Designing a nanobody against a LuxR-related regulator

The target is a LuxR C-terminal-related transcriptional regulator from Streptomyces, or possibly one domain of it. The site spans helices and neighbouring loops, and mixes small side chains with histidines and charged residues.

Target sequence: MATPDPSHISKAQQLVASRVVKGHSNASISAKLQRSESTVRSHIQKGSKIVGCASGSSRAMYAHALLTRKQVAPPSTPRTGIHFTAREERLLHALVTHSRIDDIARAAGIHRDDVRLETDALRCKTRALNNAHLVGIAHSLKIFERAAHEAPEGAPHASVPGL

Starting nanobody (VHH): QVQLVESGGGLVQAGGSLKVSCAASGRYFSFYSMAWFRQAPGKEREFVSGINPGGNTKYADSVKGRFTISRDNTKNTVSLQMDSLKPEDTAVYYCAAVHGLLLRLDIEEFYSYWGQGTQVTVSS

Co-folded model of the target and the binder:
Amino acid sequence: MATPDPSHISKAQQLVASRVVKGHSNASISAKLQRSESTVRSHIQKGSKIVGCASGSSRAMYAHALLTRKQVAPPSTPRTGIHFTAREERLLHALVTHSRIDDIARAAGIHRDDVRLETDALRCKTRALNNAHLVGIAHSLKIFERAAHEAPEGAPHASVPGL
Amino acid sequence: QVQLVESGGGLVQAGGSLKVSCAASGRYFSFYSMAWFRQAPGKEREFVSGINPGGNTKYADSVKGRFTISRDNTKNTVSLQMDSLKPEDTAVYYCAAVHGLLLRLDIEEFYSYWGQGTQVTVSS
């Protein structure tokens, strides 16, 4: 295969992206790669388009798209035994699907005034450096790949008919 | 893990209508971008229509005005209403899904989960 995959980010973009999912800042990435912060921002912007991010996507949404498309490896988890409540899982899903606080709140089923506080609690629980790193850790824990049928004991199974 | 099962395919006369549906497992369906692709015998699979968690839709030019994609997040289904069917619409129709808000709904490589397909045959 000589033709580049149009959905695959470039090597330069991958070097930046691999650090984004580990929670590195643009300044830290700029220093490490010996490239201007303007160049780092350009790589992120261009990479976002390639992996299909909507205009105005958050850094967390970019991290999610990168990891979903396997463009970068997920980061190591800082600890084992991390467990999320159903409320926390729903917030994680909302954070990677919406950028506006009102939309995140609605999708997560929480009050808009609580979004930042509860997101901060998730970062604390996971020892994540920021929301992009939080999403990276959630990918390492396979949060977005799990079936949602692990409801409380006795909950009815609502699987797809005919499987 | 998301499992996708298509239904509603069949044989229909040209000019007729048919609705195909895709049922998805799991309770996080509302966070997925969904699409329909189709593959006719001897041809490459092509995009038909997609819908993301924000409700934005996209249609291939060949089906605009004739096909309507919709989703029902309470029933975990995405559906494709196909009107004014032509023999050229004959294909196996596949449901596809990926977690997150996808802008480029028509890129096959972005989708992580695929159904087994349902046959739609349009007779002349």

Numbering runs sequentially along each chain and follows no antibody scheme. All structures and binding effects here are computed rather than measured, and may be mistaken. Each variant is built on the incumbent, the best design so far, and compared with it.

Q: Suppose we swap in p.His99Asn and p.Phe110Leu, both in CDR3. Would that be an upgrade for binding?

A: No, a predicted downgrade. Binder His99 hydrogen-bonds to target His64 and His93 and rests against Phe144, while binder Phe110 meets target Ser7, Val51, Gly52 and Arg69. With both rings gone, the nanobody cannot be placed reliably. Either loss could be responsible.

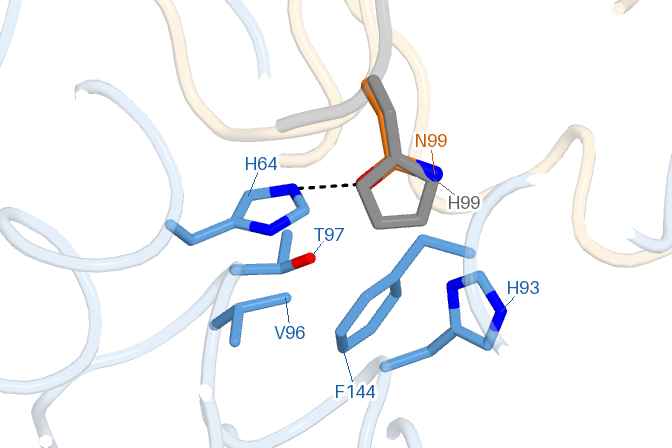
The p.His99Asn edit, with the old side chain gray, the new one orange, and target residues including His64, His93 and Phe144 blue. These views use one predicted model apiece and draw its polar contacts as dashes; only those that persist from model to model count as bonds in the text.

Q: Do p.Phe31Met in CDR1 and p.Tyr113Lys in CDR3 make this binder stickier?

A: No, far less sticky in the prediction, with no dependable binding arrangement. Binder Phe31 covers target Arg90, His93, Ala94, Thr97 and Ala107, a patch that may suit a flat ring better than flexible methionine. Binder Tyr113 has no lasting target contact, but its replacement could also contribute.

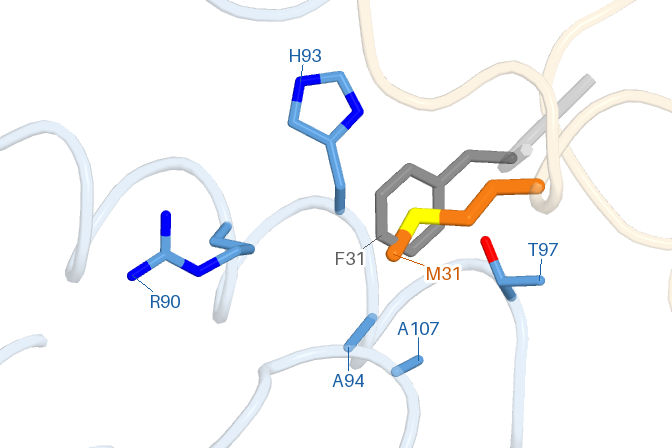
The p.Phe31Met edit beside target Arg90, His93, Ala94, Thr97 and Ala107.

Q: Can you tell me whether p.Leu101His in CDR3 improves or worsens binding?

A: Neither; the computed effect looks neutral. Histidine keeps leucine's contact with target Met61 and also reaches Thr97, without evident benefit. The starting design remains the incumbent.

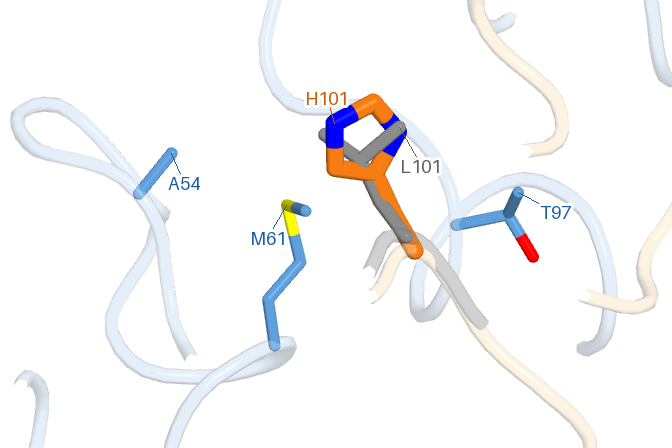
The p.Leu101His edit with target Ala54, Met61 and Thr97.

Q: Suppose someone introduces p.Arg27Phe in CDR1. Is that an upgrade?

A: No, it is modelled as a downgrade. Arginine grazes target Ala86 and Ala148, and phenylalanine only brushes Ala148. Binder Tyr28 gains a hydrogen bond to the backbone of target His149, so the contacts leave the decline unexplained.

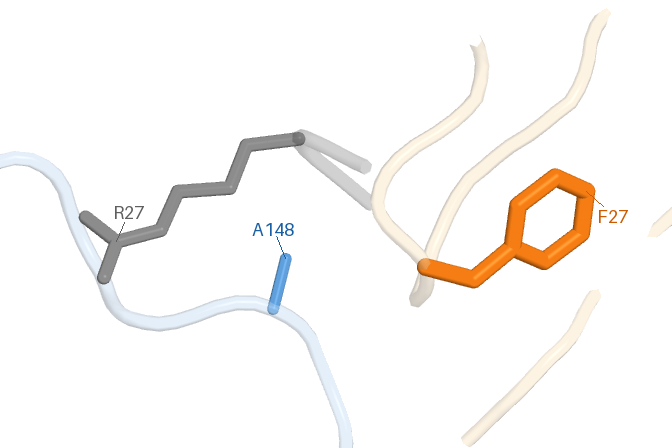
The p.Arg27Phe edit near target Ala148, with the old binder laid onto the new pose.

Q: Does p.Leu101Asn in CDR3 make the nanobody stickier?

A: Yes, it is predicted to be stickier, and becomes the incumbent. Leucine leans on target Met61, whereas asparagine lies against Thr97 and hydrogen-bonds to its backbone. A small amide can satisfy backbone groups that leucine cannot, which may explain the gain.

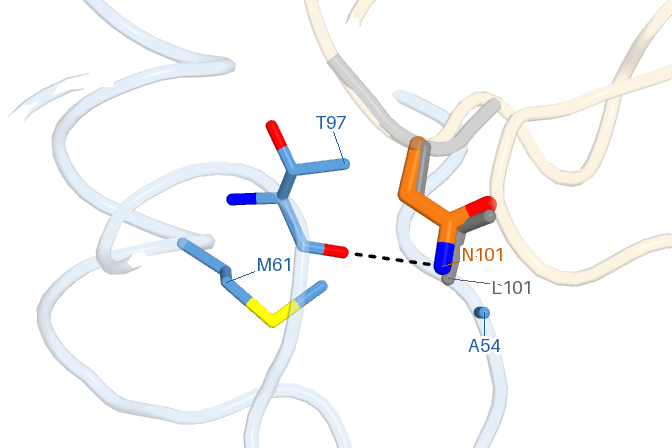
The p.Leu101Asn edit with target Ala54, Met61 and Thr97.

Q: Do p.Arg27Pro in CDR1 and p.Pro53Ser in CDR2 improve or worsen binding?

A: They worsen predicted binding. Binder Pro27 settles against target Ala148, which arginine only skims, but binder Ser53 keeps little of proline's contact with target Thr97. Binder Asn101 also loses its hydrogen bond there. Moving rigid prolines into and out of loops may reshape them, though neither edit can be singled out.

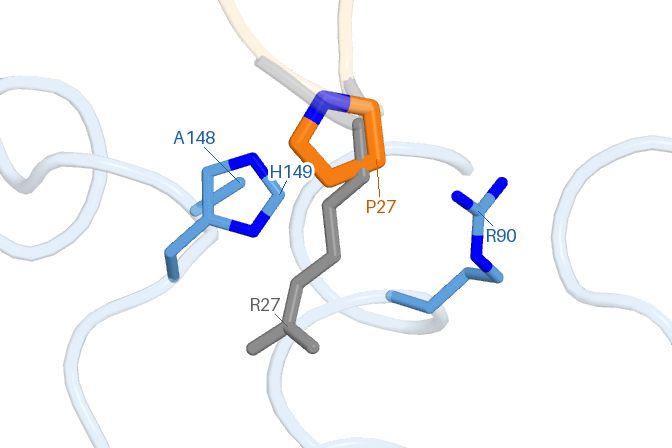
The p.Arg27Pro edit near target Arg90, Ala148 and His149.

Q: Suppose we combine p.Asn56Asp in CDR2 with p.Leu102Asn in CDR3. Would that be an upgrade?

A: Yes, a computed upgrade, and both edits join the incumbent. Binder position 102 trades contact with target Gly52 for a hydrogen bond to Arg69, a natural donor for an amide oxygen. Binder position 56 has no sustained contact before or after, yet may share the credit. The hydrogen bond from binder Asn101 to target Thr97 disappears, so it seems dispensable.

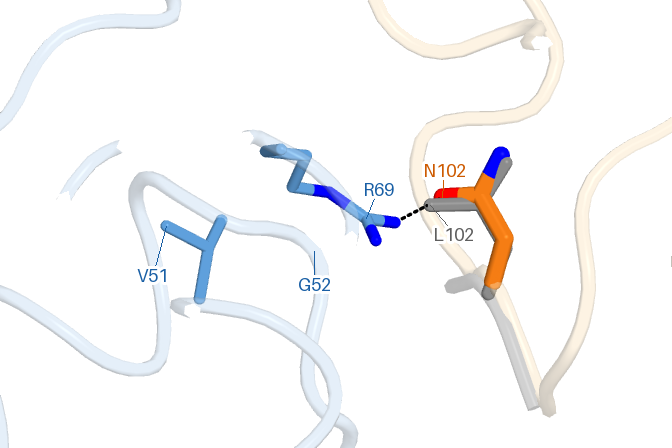
The p.Leu102Asn edit beside target Val51, Gly52 and Arg69.

Q: Does p.Gly100Lys in CDR3 make the binder stickier?

A: No, it is expected to be much less sticky. Glycine lightly touches target His64 and Thr97, and with lysine no trustworthy placement emerges. There may be too little room for a long, charged side chain, or the loop may need glycine's flexibility.

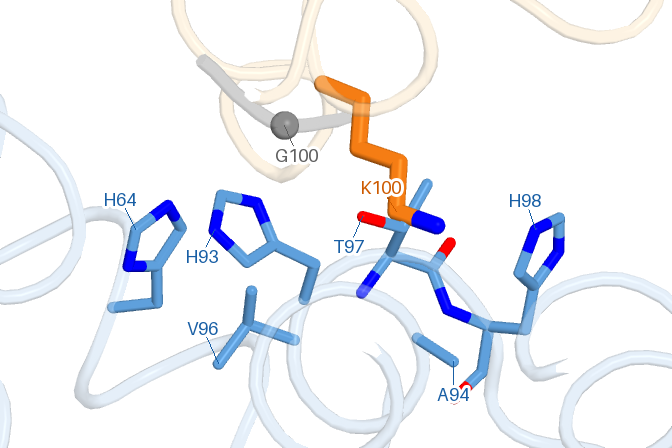
The p.Gly100Lys variant laid onto the earlier design's pose, near target His64, His93 and Thr97.

Q: Can you tell me whether p.His99Phe in CDR3 helps or hurts binding?

A: It hurts predicted binding badly, and leaves the docking uncertain. Phenylalanine offers a ring but lacks the nitrogens histidine can use to hydrogen-bond with target His64 and His93. Aromatic character alone appears insufficient here.

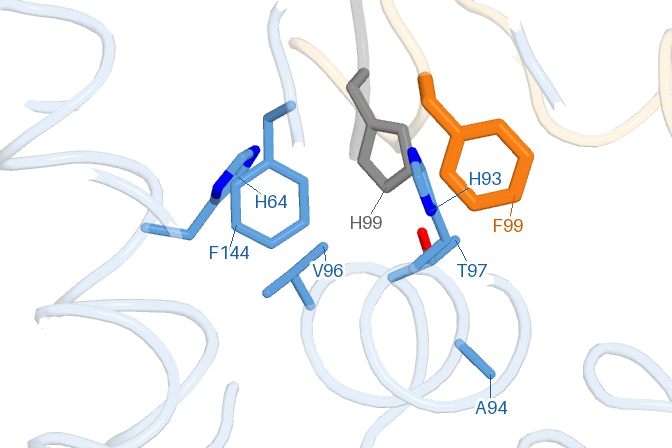
The p.His99Phe edit among target His64, His93 and Phe144.

Q: What if we swap in p.Phe31Pro in CDR1 and p.Tyr113Lys in CDR3? An upgrade?

A: No, a large predicted downgrade, without a convincing bound position. Binder Phe31 lies across target His93, Ala94, Thr97 and Ala107, while binder Tyr113 just grazes target Glu145. Losing the Phe31 ring is a plausible cause, but both variants that replace it also carry p.Tyr113Lys, so the effects remain entangled.

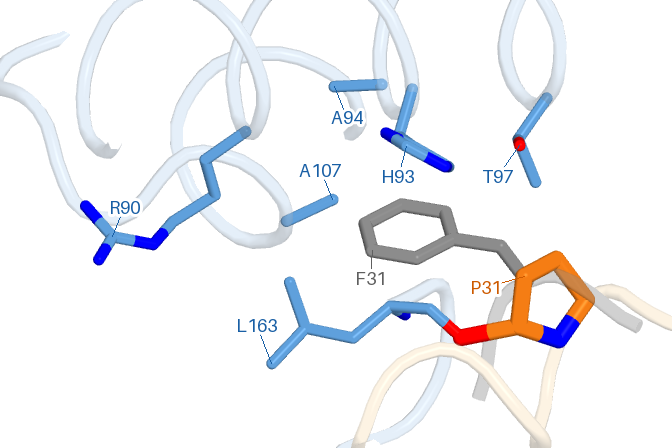
The p.Phe31Pro edit with target His93, Ala94, Thr97 and Ala107.

Q: Is the nanobody stickier with p.Ser33Thr in CDR1?

A: No, far less sticky as modelled. Neither side chain consistently reaches the target, yet binder Asn102 loses its hydrogen bond to target Arg69. Perhaps the added methyl group disturbs how the loops fit together; direct contacts do not explain so large a drop.

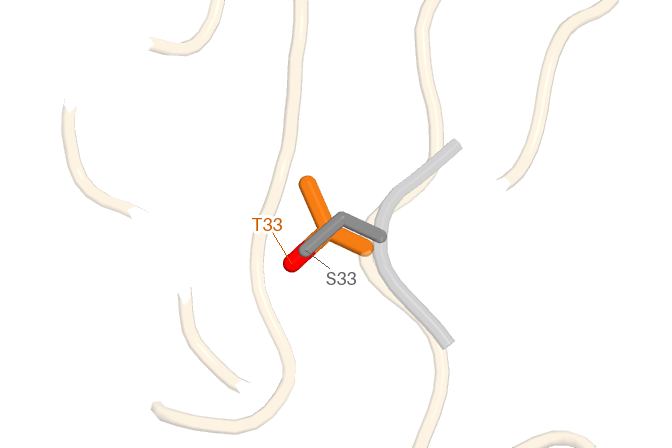
The p.Ser33Thr edit, with no target residue close enough to draw.

Q: Would you say p.Leu105Phe in CDR3 improves or worsens binding?

A: It improves computed binding, and this variant takes over as incumbent. Neither leucine nor phenylalanine holds a contact with the target, so the reason is unclear. The larger ring might brace CDR3 within the nanobody.

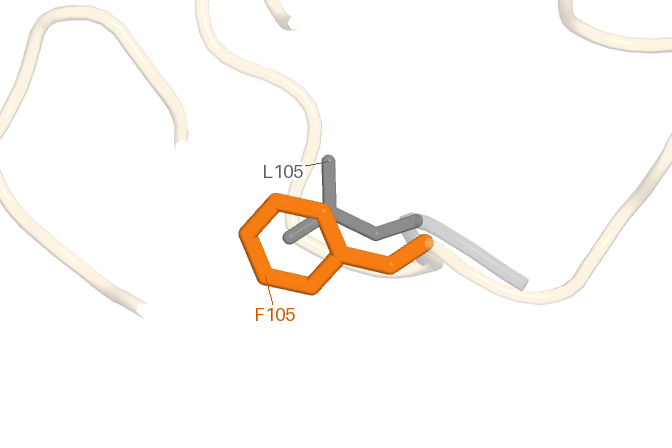
The p.Leu105Phe edit, with no target residue near enough to show.

Q: Suppose someone makes p.Tyr28Leu in CDR1. Would that upgrade binding?

A: No, the prediction is a downgrade. Tyrosine now hydrogen-bonds to target Glu89 and lies against Arg90 and His93. Leucine, shorter and lacking a hydroxyl, retains only His93, and binder Arg27 loses its contact with target Ala148. Hydrophobic bulk seems only a partial substitute.

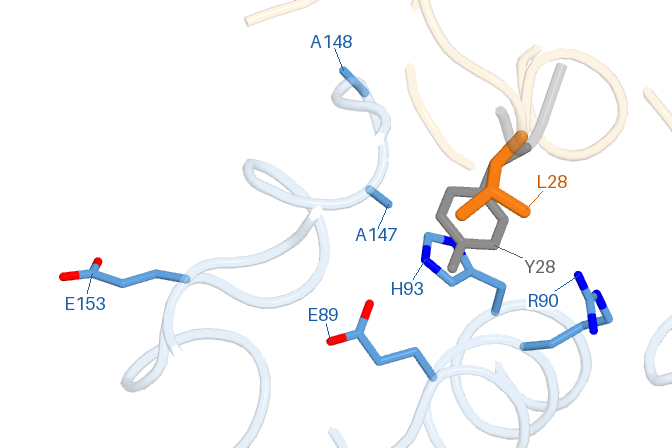
The p.Tyr28Leu edit beside target Glu89, Arg90, His93 and Ala148.

Q: Does p.Tyr28Asp, at the same position, make the binder stickier?

A: No, it is predicted to be far less sticky. Aspartate keeps none of tyrosine's contacts, and the nanobody shifts. Binder Arg27 leaves target Ala148, and binder Arg104 loses its hydrogen bond to the backbone of target Pro6. Repulsion from target Glu89 may compound the loss of the ring.

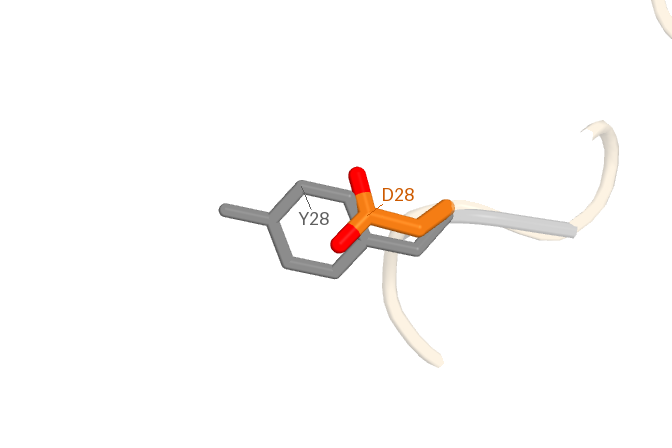
The p.Tyr28Asp edit, with the old binder laid onto the new pose and no target residue close enough to draw.

Q: Can you tell me whether p.Tyr28Ser in CDR1 with p.Asn102Gln in CDR3 improves or worsens binding?

A: The pair greatly worsens modelled binding. Serine gives up target Glu89 and Arg90 and merely brushes His93. Glutamine skims target Val51, Gly52 and Arg69 without asparagine's hydrogen bond. Serine may be too short and glutamine too long, but their separate effects are unknown.

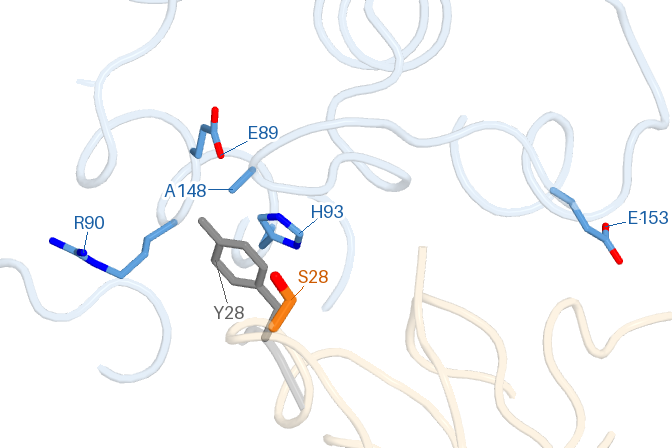
The p.Tyr28Ser edit near target Glu89, Arg90 and His93.

The best design carries p.Asn56Asp, p.Leu101Asn, p.Leu102Asn and p.Leu105Phe. It is predicted to bind far better than the starting nanobody, and its interface is modelled with confidence.

Final sequence: QVQLVESGGGLVQAGGSLKVSCAASGRYFSFYSMAWFRQAPGKEREFVSGINPGGDTKYADSVKGRFTISRDNTKNTVSLQMDSLKPEDTAVYYCAAVHGNNLRFDIEEFYSYWGQGTQVTVSS

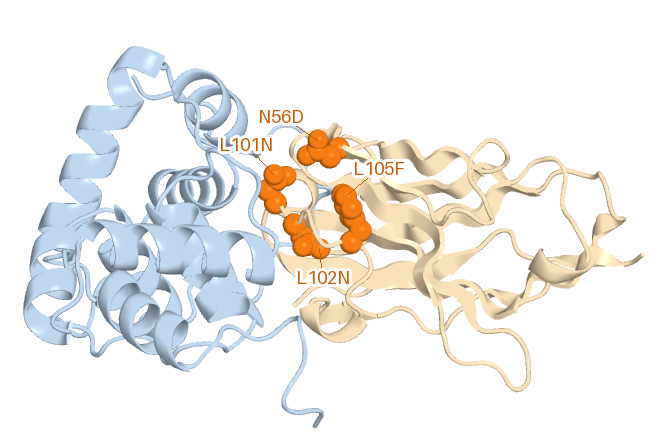
The whole final complex, with the target pale blue, the binder pale orange, and side chains that differ from the start as orange spheres.

For this target, the predictions favor aromatic rings in CDR1: Tyr28 against target Arg90 and His93 with a hydrogen bond to Glu89, and probably Phe31 across the patch around target Ala94 and Thr97. In CDR3 they favor compact hydrogen-bonding side chains: His99 at target His64 and His93, asparagine at 101, and Asn102 at target Arg69, though its benefit is seen only alongside binder Asp56. They also prefer phenylalanine at binder position 105, apparently for indirect reasons.

Binder Leu103 and Arg104 hydrogen-bond to the target backbone, and binder Pro53 and Phe110 add close contacts, but no variant isolates these positions. The predictions argue against a leucine or acid at binder position 28, a purely nonpolar ring at 27 or 99, and lysine at 100. They also favor keeping binder Ser33, where even an extra methyl group is costly.